Student: The target is Plasmid replication protein RepL domain-containing protein: MDKRVRTLCEKIHGKKRFEVIEFLALNADENGFVFISIEELSKRLNTSKPTIINTFKFLEEKSLLEKFKNGLYKLK

The starting binder is a nanobody: QLQLVESGGGLVQAGGSLRLSCTASGSVDKSGWFRQGPGKEREFVAVISLKDNEKYYVDSVKGRFTISRDNAKNTLYLQMNSLKSEDTAVYYCAARDEGRFSFKYWGKGTRVTVSS

Folding the sequences together gives this model.
């Protein structure tokens, strides 16, 4: 990722929110599916569960993320 | 480079049953079924974890579809009962290695058509 793109994204979203978004984008399959629980994501990113939950709600409100079940999501 | 081959698709009347099979060329951590209906995005149907045999289903198929696995044959099954026209789709088998967060391996798909 271009250094300036990363910097802008971090400033727009905050560093921790951007890290959550980046993880989903990098680990989703070609159809947008990703297997990760909020607990596992919190541990892997060293990021609080409330931050992850709020990020997921933000993405869901924008129709960019669909939740099927705890641990299974689709990035749109 | 894991290969997945689906079979068992076909034409069936509403209320009928089909069993899909998916044979893997090697061992996997999780495998599952996805489907894509005409003009729709690919949707999740069911997944099974090899490690603990834990299964998840999309709500629309709960009670009608059963995912299972024969580990000796590296074969994944989807038993589809009480089929509805809404189940018409190309069904894809998918699998992942341990340590992955997404499915990396996909079959070519098998077509299921449910007629009224």
């Amino acid at each position: 990722m271009d250094k300036r793109v990363r910097t802008l994204c971090e400033k727009i979203h905050g560093k921790k929110r951007f890290e959550v978004i980046e993880f989903l984008a990098l680990n989703a399959d070609e159809n947008g599916f990703v297997f990760i629980s909020i607990e596992e994501l919190s541990k892997r990113l060293n990021t609080s569960k409330p931050t992850i939950i709020n990020t997921f709600k933000f993405l869901e409100e924008k129709s960019l993320l669909e939740k099927f079940k705890n641990g299974l999501y689709k990035l749109k | 480079q894991l290969q997945l081959v689906e079979s068992g698709g076909g034409l069936v009347q509403a209320g009928g049953s089909l069993r899909l099979s998916c044979t893997a060329s090697g061992s996997v951590d999780k495998s599952g079924w996805f489907r894509q209906g005409p003009g729709k995005e690919r949707e999740f149907v069911a997944v099974i974890s090899l490690k603990d045999n834990e299964k998840y289903y999309v709500d629309s198929v709960k009670g009608r579809f059963t995912i299972s696995r024969d580990n000796a044959k590296n074969t994944l099954y989807l038993q589809m009962n009480s089929l509805k026209s809404e189940d018409t789709a190309v069904y894809y088998c998918a699998a992942r290695d341990e340590g992955r967060f997404s499915f990396k391996y996909w079959g070519k798909g098998t077509r299921v058509t449910v007629s009224s």

How does it sit on the target?

Tutor: The predictions find no reliable placement for it. All structures and outcomes here come from computation, not experiment. Numbering is sequential along each chain, and mutations always name binder residues.

Student: Does Y56Q+F101E+S102Q reduce its affinity?

Tutor: Yes, predicted affinity decreases. The mutant also lacks a settled pose, so contacts cannot say why.

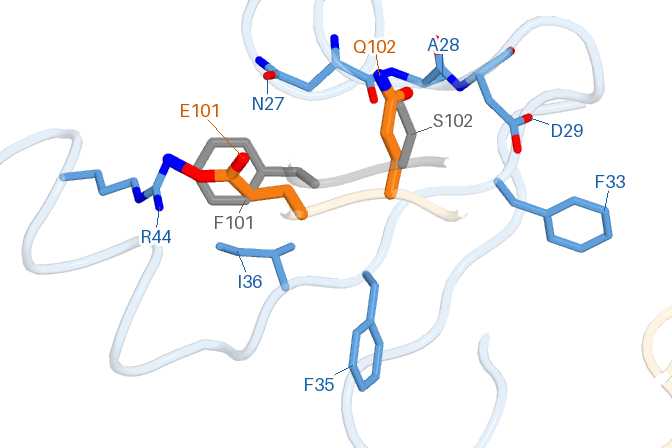
F101E and S102Q near target F33, F35 and I36, with old side chains gray, new ones orange and target residues blue. Throughout, dashed lines are the polar contacts of just the one model drawn; the text goes by what most predictions agree on, which may be fewer bonds.

Student: Is S49E+S102G+F103G an improvement over the start?

Tutor: Yes, a large predicted improvement, making it the incumbent, the design later mutants build on. A definite pose appears: E49 forms a salt bridge with target K69, both glycines graze target F35, and G102 also brushes target N27. Charge pairing and reduced bulk may both help.

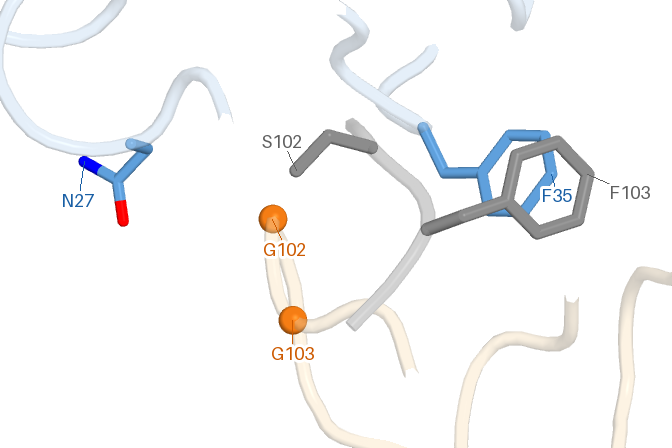
S102G and F103G near target N27 and F35, with the old binder laid onto the new pose.

Student: E54 grazes target K69, as G103 does target F35. Should I expect E54Y+G103E to leave binding intact, or change it?

Tutor: Change it, much for the worse, in the prediction. The pose becomes uncertain, leaving the cause unclear.

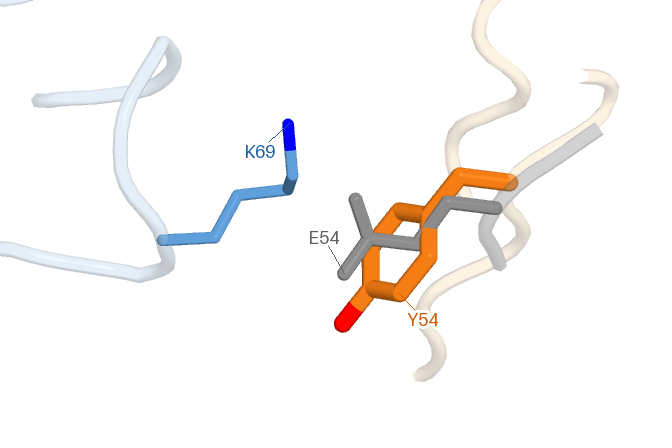
E54Y beside target K69.

Student: K30 rests on target F35, and F101 on target I36 and E40. Does K30L+F101V bind less well than the incumbent?

Tutor: Yes, far less well, as modelled. V101 reaches target F23, I36 and R44, but L30 has no stable partner, and binder R96 loses its hydrogen bond to the target F35 backbone. Those losses probably dominate.

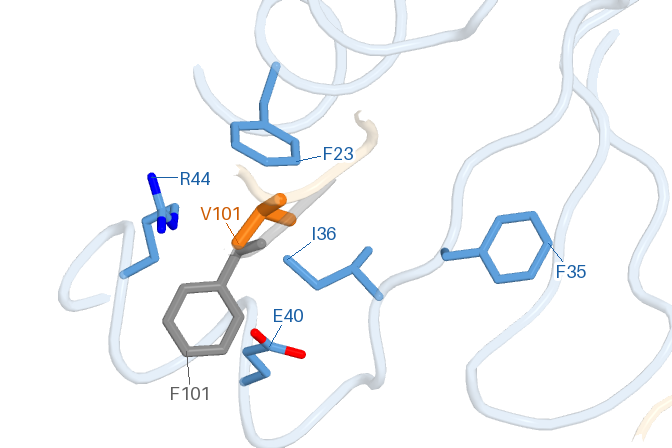
F101V near target F23, I36, E40 and R44.

Student: K30 leans on target F35, which G102 and K104 only skim. Is K30D+G102A+K104R tolerated without loss of affinity?

Tutor: No, computed affinity falls. D30 pairs with target K69 and R104 lies against target F35. However, binder R96 loses its backbone bond and binder W106 lets go of target D29, which may outweigh the gains.

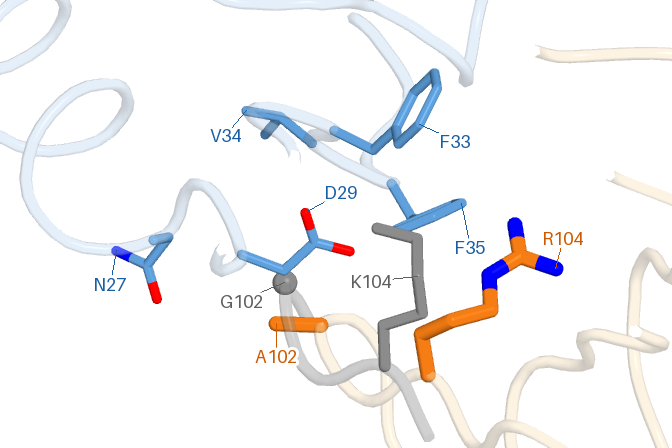
K104R and G102A near target D29, F33 and F35.

Student: E49, E54 and Y56 all meet target K69, and Y56 hydrogen-bonds to the target F68 backbone. Does E49W+E54K+Y56D reduce affinity?

Tutor: Yes, predicted affinity drops sharply, and no dependable pose remains. Replacing two acids near a target lysine with a bulky ring and a positive charge plausibly contributes.

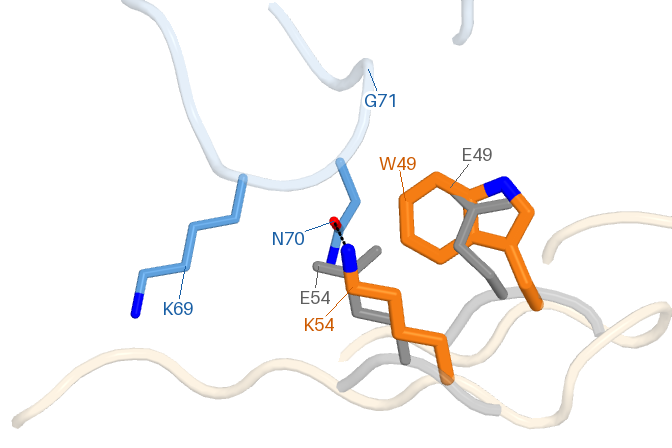
E49W and E54K near target K69, N70 and G71.

Student: A94 and G102 skim target F35, while R96 bonds to its backbone and pairs with target E40. Is A94V+R96M+G102I an improvement?

Tutor: No, a predicted step backward. V94 and M96 press against target F35, and I102 against target F23 and R44. Methionine makes neither of arginine's polar links, and extra packing apparently cannot compensate.

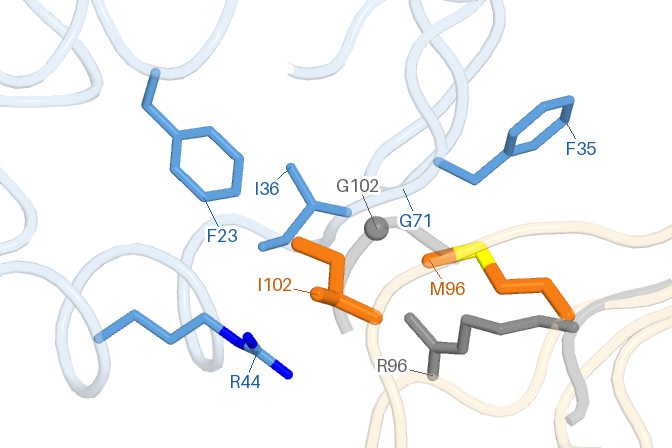
G102I and R96M near target F23, F35 and R44, with the old binder superimposed on the new pose.

Student: L50 has no regular partner, and F101 touches target I36 and E40. Should I expect L50V+F101I to change binding?

Tutor: Yes, for the better, by prediction, so this becomes the incumbent. I101 keeps both contacts and adds target F23, while binder V47 gains target F35. Branched isoleucine may fit this hydrophobic patch better, though V50, still without a partner, could help indirectly.

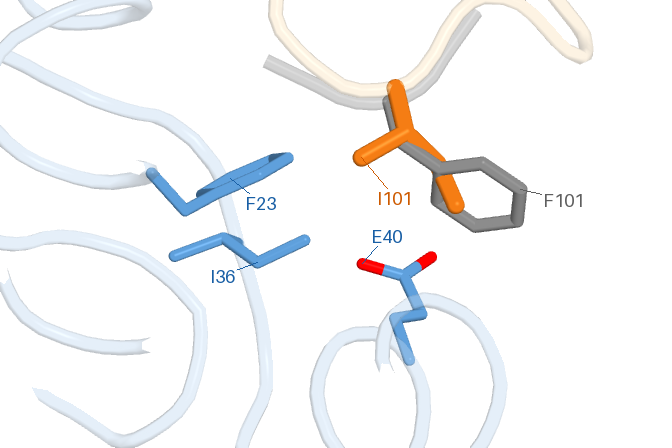
F101I near target F23, I36 and E40.

Student: K30 touches target F35, while K51 and G103 have no lasting contacts. Does K30D+K51G+G103P bind less well?

Tutor: Yes, it is expected to bind far less well. D30 pairs with target K69 and P103 brushes target N27 and F35, but binder Y56 loses its hold on target F68. The binder may be shifting off that strand.

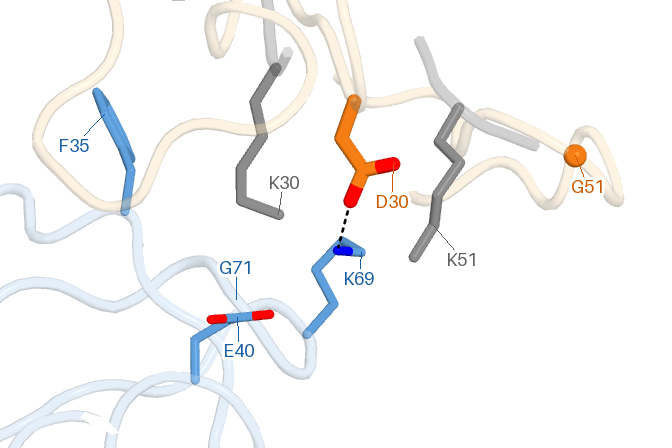
K30D and K51G near target F35, E40 and K69.

Student: Y56 holds target F68 and K69, and R96 holds target F35 and E40. Is Y56D+R96Y tolerated?

Tutor: No, much of the predicted affinity is lost. D56 forms a salt bridge with target K69, and Y96 still lies on target F35. Both original backbone hydrogen bonds and the bridge to target E40 disappear, probably a poor trade.

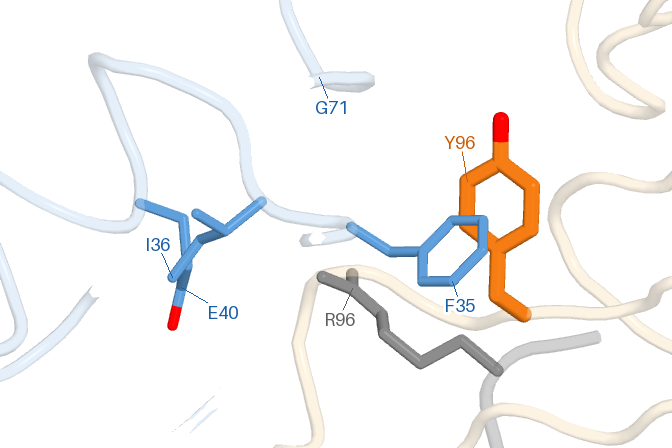
R96Y near target F35, I36 and E40.

Student: K30 and R96 share target F35, and E54 grazes target K69. Does K30Y+E54K+R96I reduce affinity?

Tutor: Yes, computed affinity decreases. Y30 meets target K69 and bonds to the target G71 backbone, K54 is unengaged, and I96 keeps only its packing on target F35. Losing arginine's polar links, plus binder Y56's grip on target F68, may explain it.

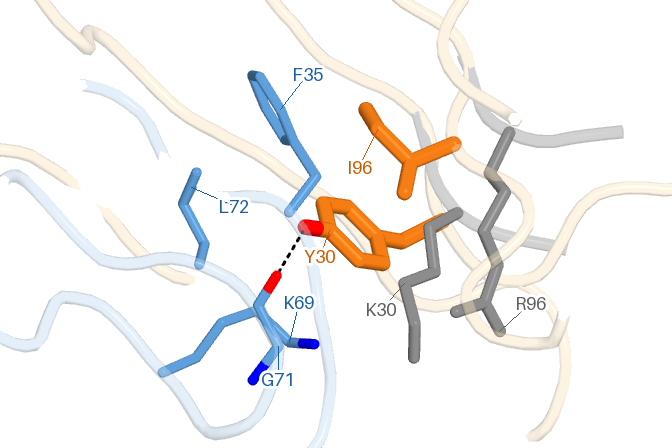
K30Y and R96I near target F35, K69 and G71, with the old binder overlaid on the new pose.

Student: Binder D29 is unengaged, R96 bridges to target E40, and K104 lies against target D29, F33 and F35. Is D29E+R96K+K104G an improvement?

Tutor: No, it is predicted to be on par, so the incumbent stays. K96 keeps the salt bridge without the backbone bond, E29 sits near the like-charged target E40, and G104 only skims target F35. Retaining positive charge at 96 may cushion the losses.

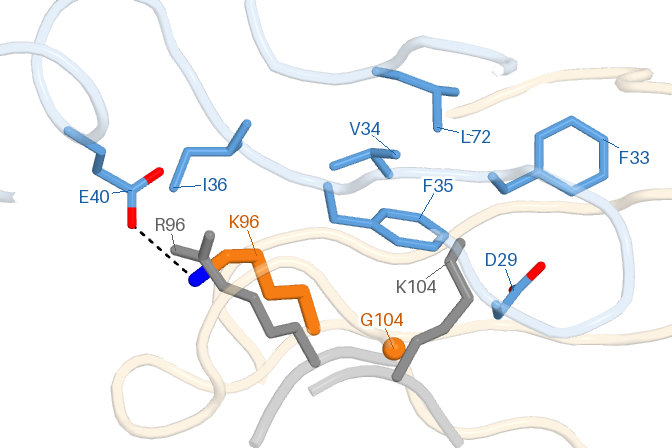
R96K and K104G near target D29, F35 and E40.

Student: K30 rests on target F35, and G102 brushes target N27 and F35. Should I expect K30R+G102N to leave binding intact, or change it?

Tutor: Change it, for the better, as modelled, giving a new incumbent. R30 keeps target F35, pairs with target E40 and bonds to the target G71 backbone, despite the nearby positive target K69. Binder I101 gains target R44, while N102 just grazes target N27. Arginine's reach and multiple hydrogen-bond donors probably help, though neither mutation is tested alone.

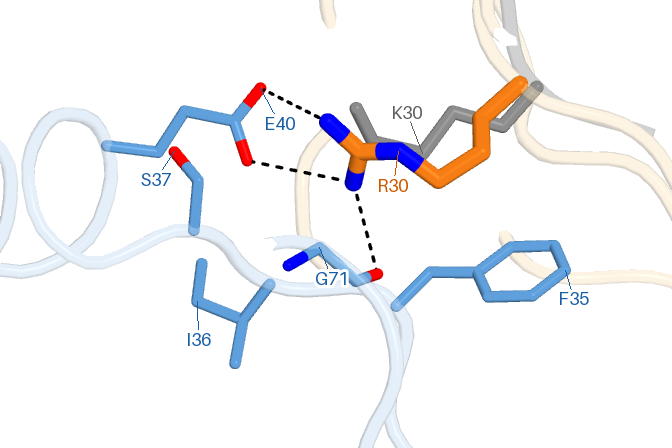
K30R near target F35, E40 and G71.

Student: E49 pairs with target K69, and A95 skims target F35. Does E49D+A95I bind less well?

Tutor: Yes, far less well in the prediction. D49 keeps the bridge and I95 the light touch. Binder I101 slips off target E40, but the contacts hardly explain so large a drop.

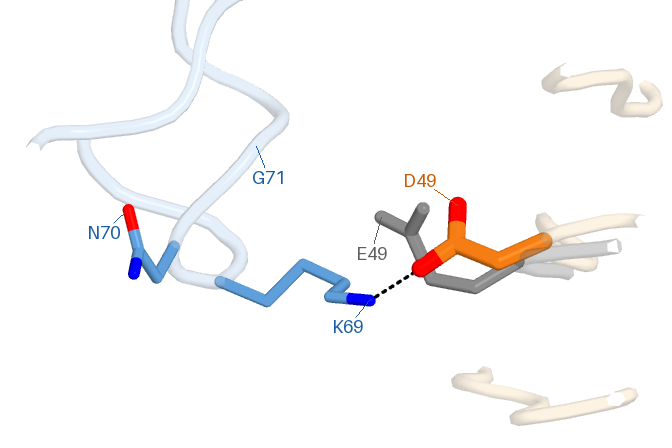
E49D near target K69, N70 and G71.

Student: N102 grazes target N27, while K104 bridges to target D29 and rests on target F35. Is N102G+K104G tolerated without loss?

Tutor: No, modelled affinity falls. G102 gains a backbone-to-backbone hydrogen bond with target F35, but G104 gives up the salt bridge and most of the packing, likely the greater cost.

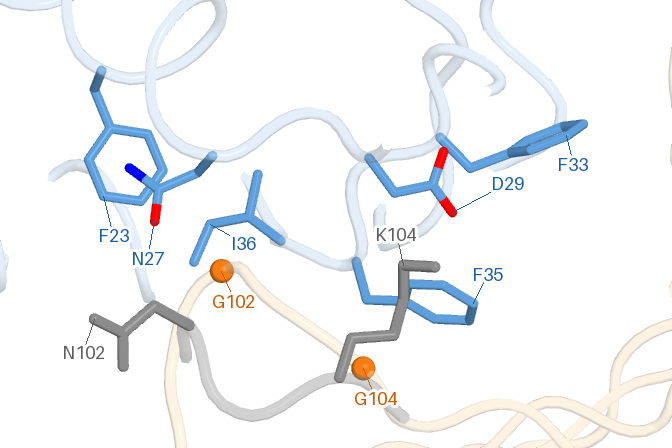
N102G and K104G near target N27, D29 and F35.

Student: R30 engages target F35, E40 and G71, while G103 has no stable partner. Does R30D+G103P reduce affinity?

Tutor: Yes, predicted affinity falls steeply. D30 trades those contacts for a bridge to target K69, P103 stays unengaged, and binder Y56 loses target F68. An acid probably suits the neighborhood of target E40 poorly, and proline may constrain the loop.

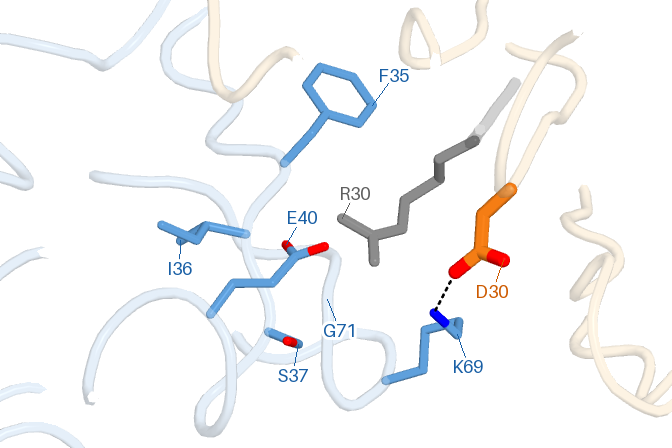
R30D near target F35, E40, K69 and G71.

Student: With N102, which brushes target N27, changed as well, is R30D+N102G+G103P an improvement over the incumbent?

Tutor: No, a large predicted step backward. P103 now lies against target D29, F33 and F35, but G102 makes only glancing contacts and D30 nothing lasting. Binder R96 also loses its backbone bond. The new packing apparently cannot replace the lost polar links.

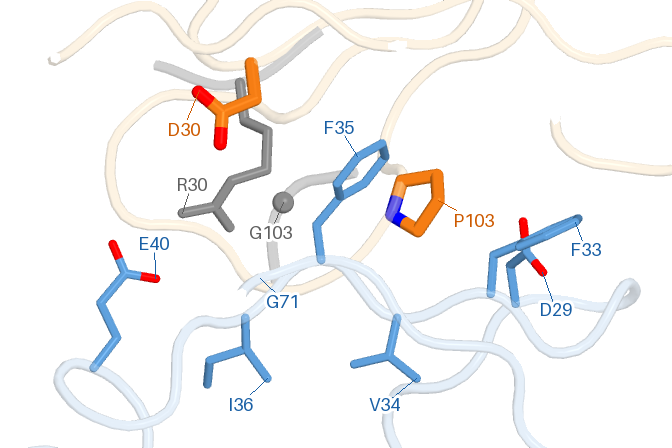
R30D and G103P near target D29, F33, F35 and E40.

Student: Which design comes out best overall?

Tutor: The one carrying K30R+S49E+L50V+F101I+S102N+F103G relative to the start. It has a confidently modelled interface and is predicted to bind far better: QLQLVESGGGLVQAGGSLRLSCTASGSVDRSGWFRQGPGKEREFVAVIEVKDNEKYYVDSVKGRFTISRDNAKNTLYLQMNSLKSEDTAVYYCAARDEGRINGKYWGKGTRVTVSS

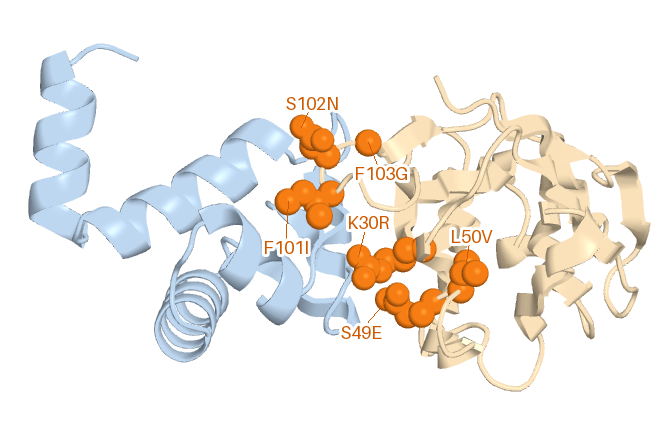
The final complex, with the target pale blue, the binder pale orange and side chains that differ from the start as orange spheres.

Student: What does this target want from a binder?

Tutor: The predictions favor hydrophobic cover for the target's strand residues F33, F35, F68 and L72, supplied by binder F34, F44, V47, Y56 and W106, with Y56 also bonding to the target backbone. Isoleucine at binder 101 suits target F23 and I36.

Around that cover, they favor long, complementary charges: arginines at binder 30 and 96 for target E40 and nearby backbone, glutamate at 49 for target K69, and lysine at 104 for target D29. Lysine may also serve at 96, and glycine appears to suit 103.

They disfavor mutants with aspartate at binder 30, an uncharged residue at 96, proline or glutamate at 103, or a replacement for Y56, although each comes bundled with other mutations. Above all, avoid gaining another salt bridge to target K69 at the price of existing hydrogen bonds to the target backbone.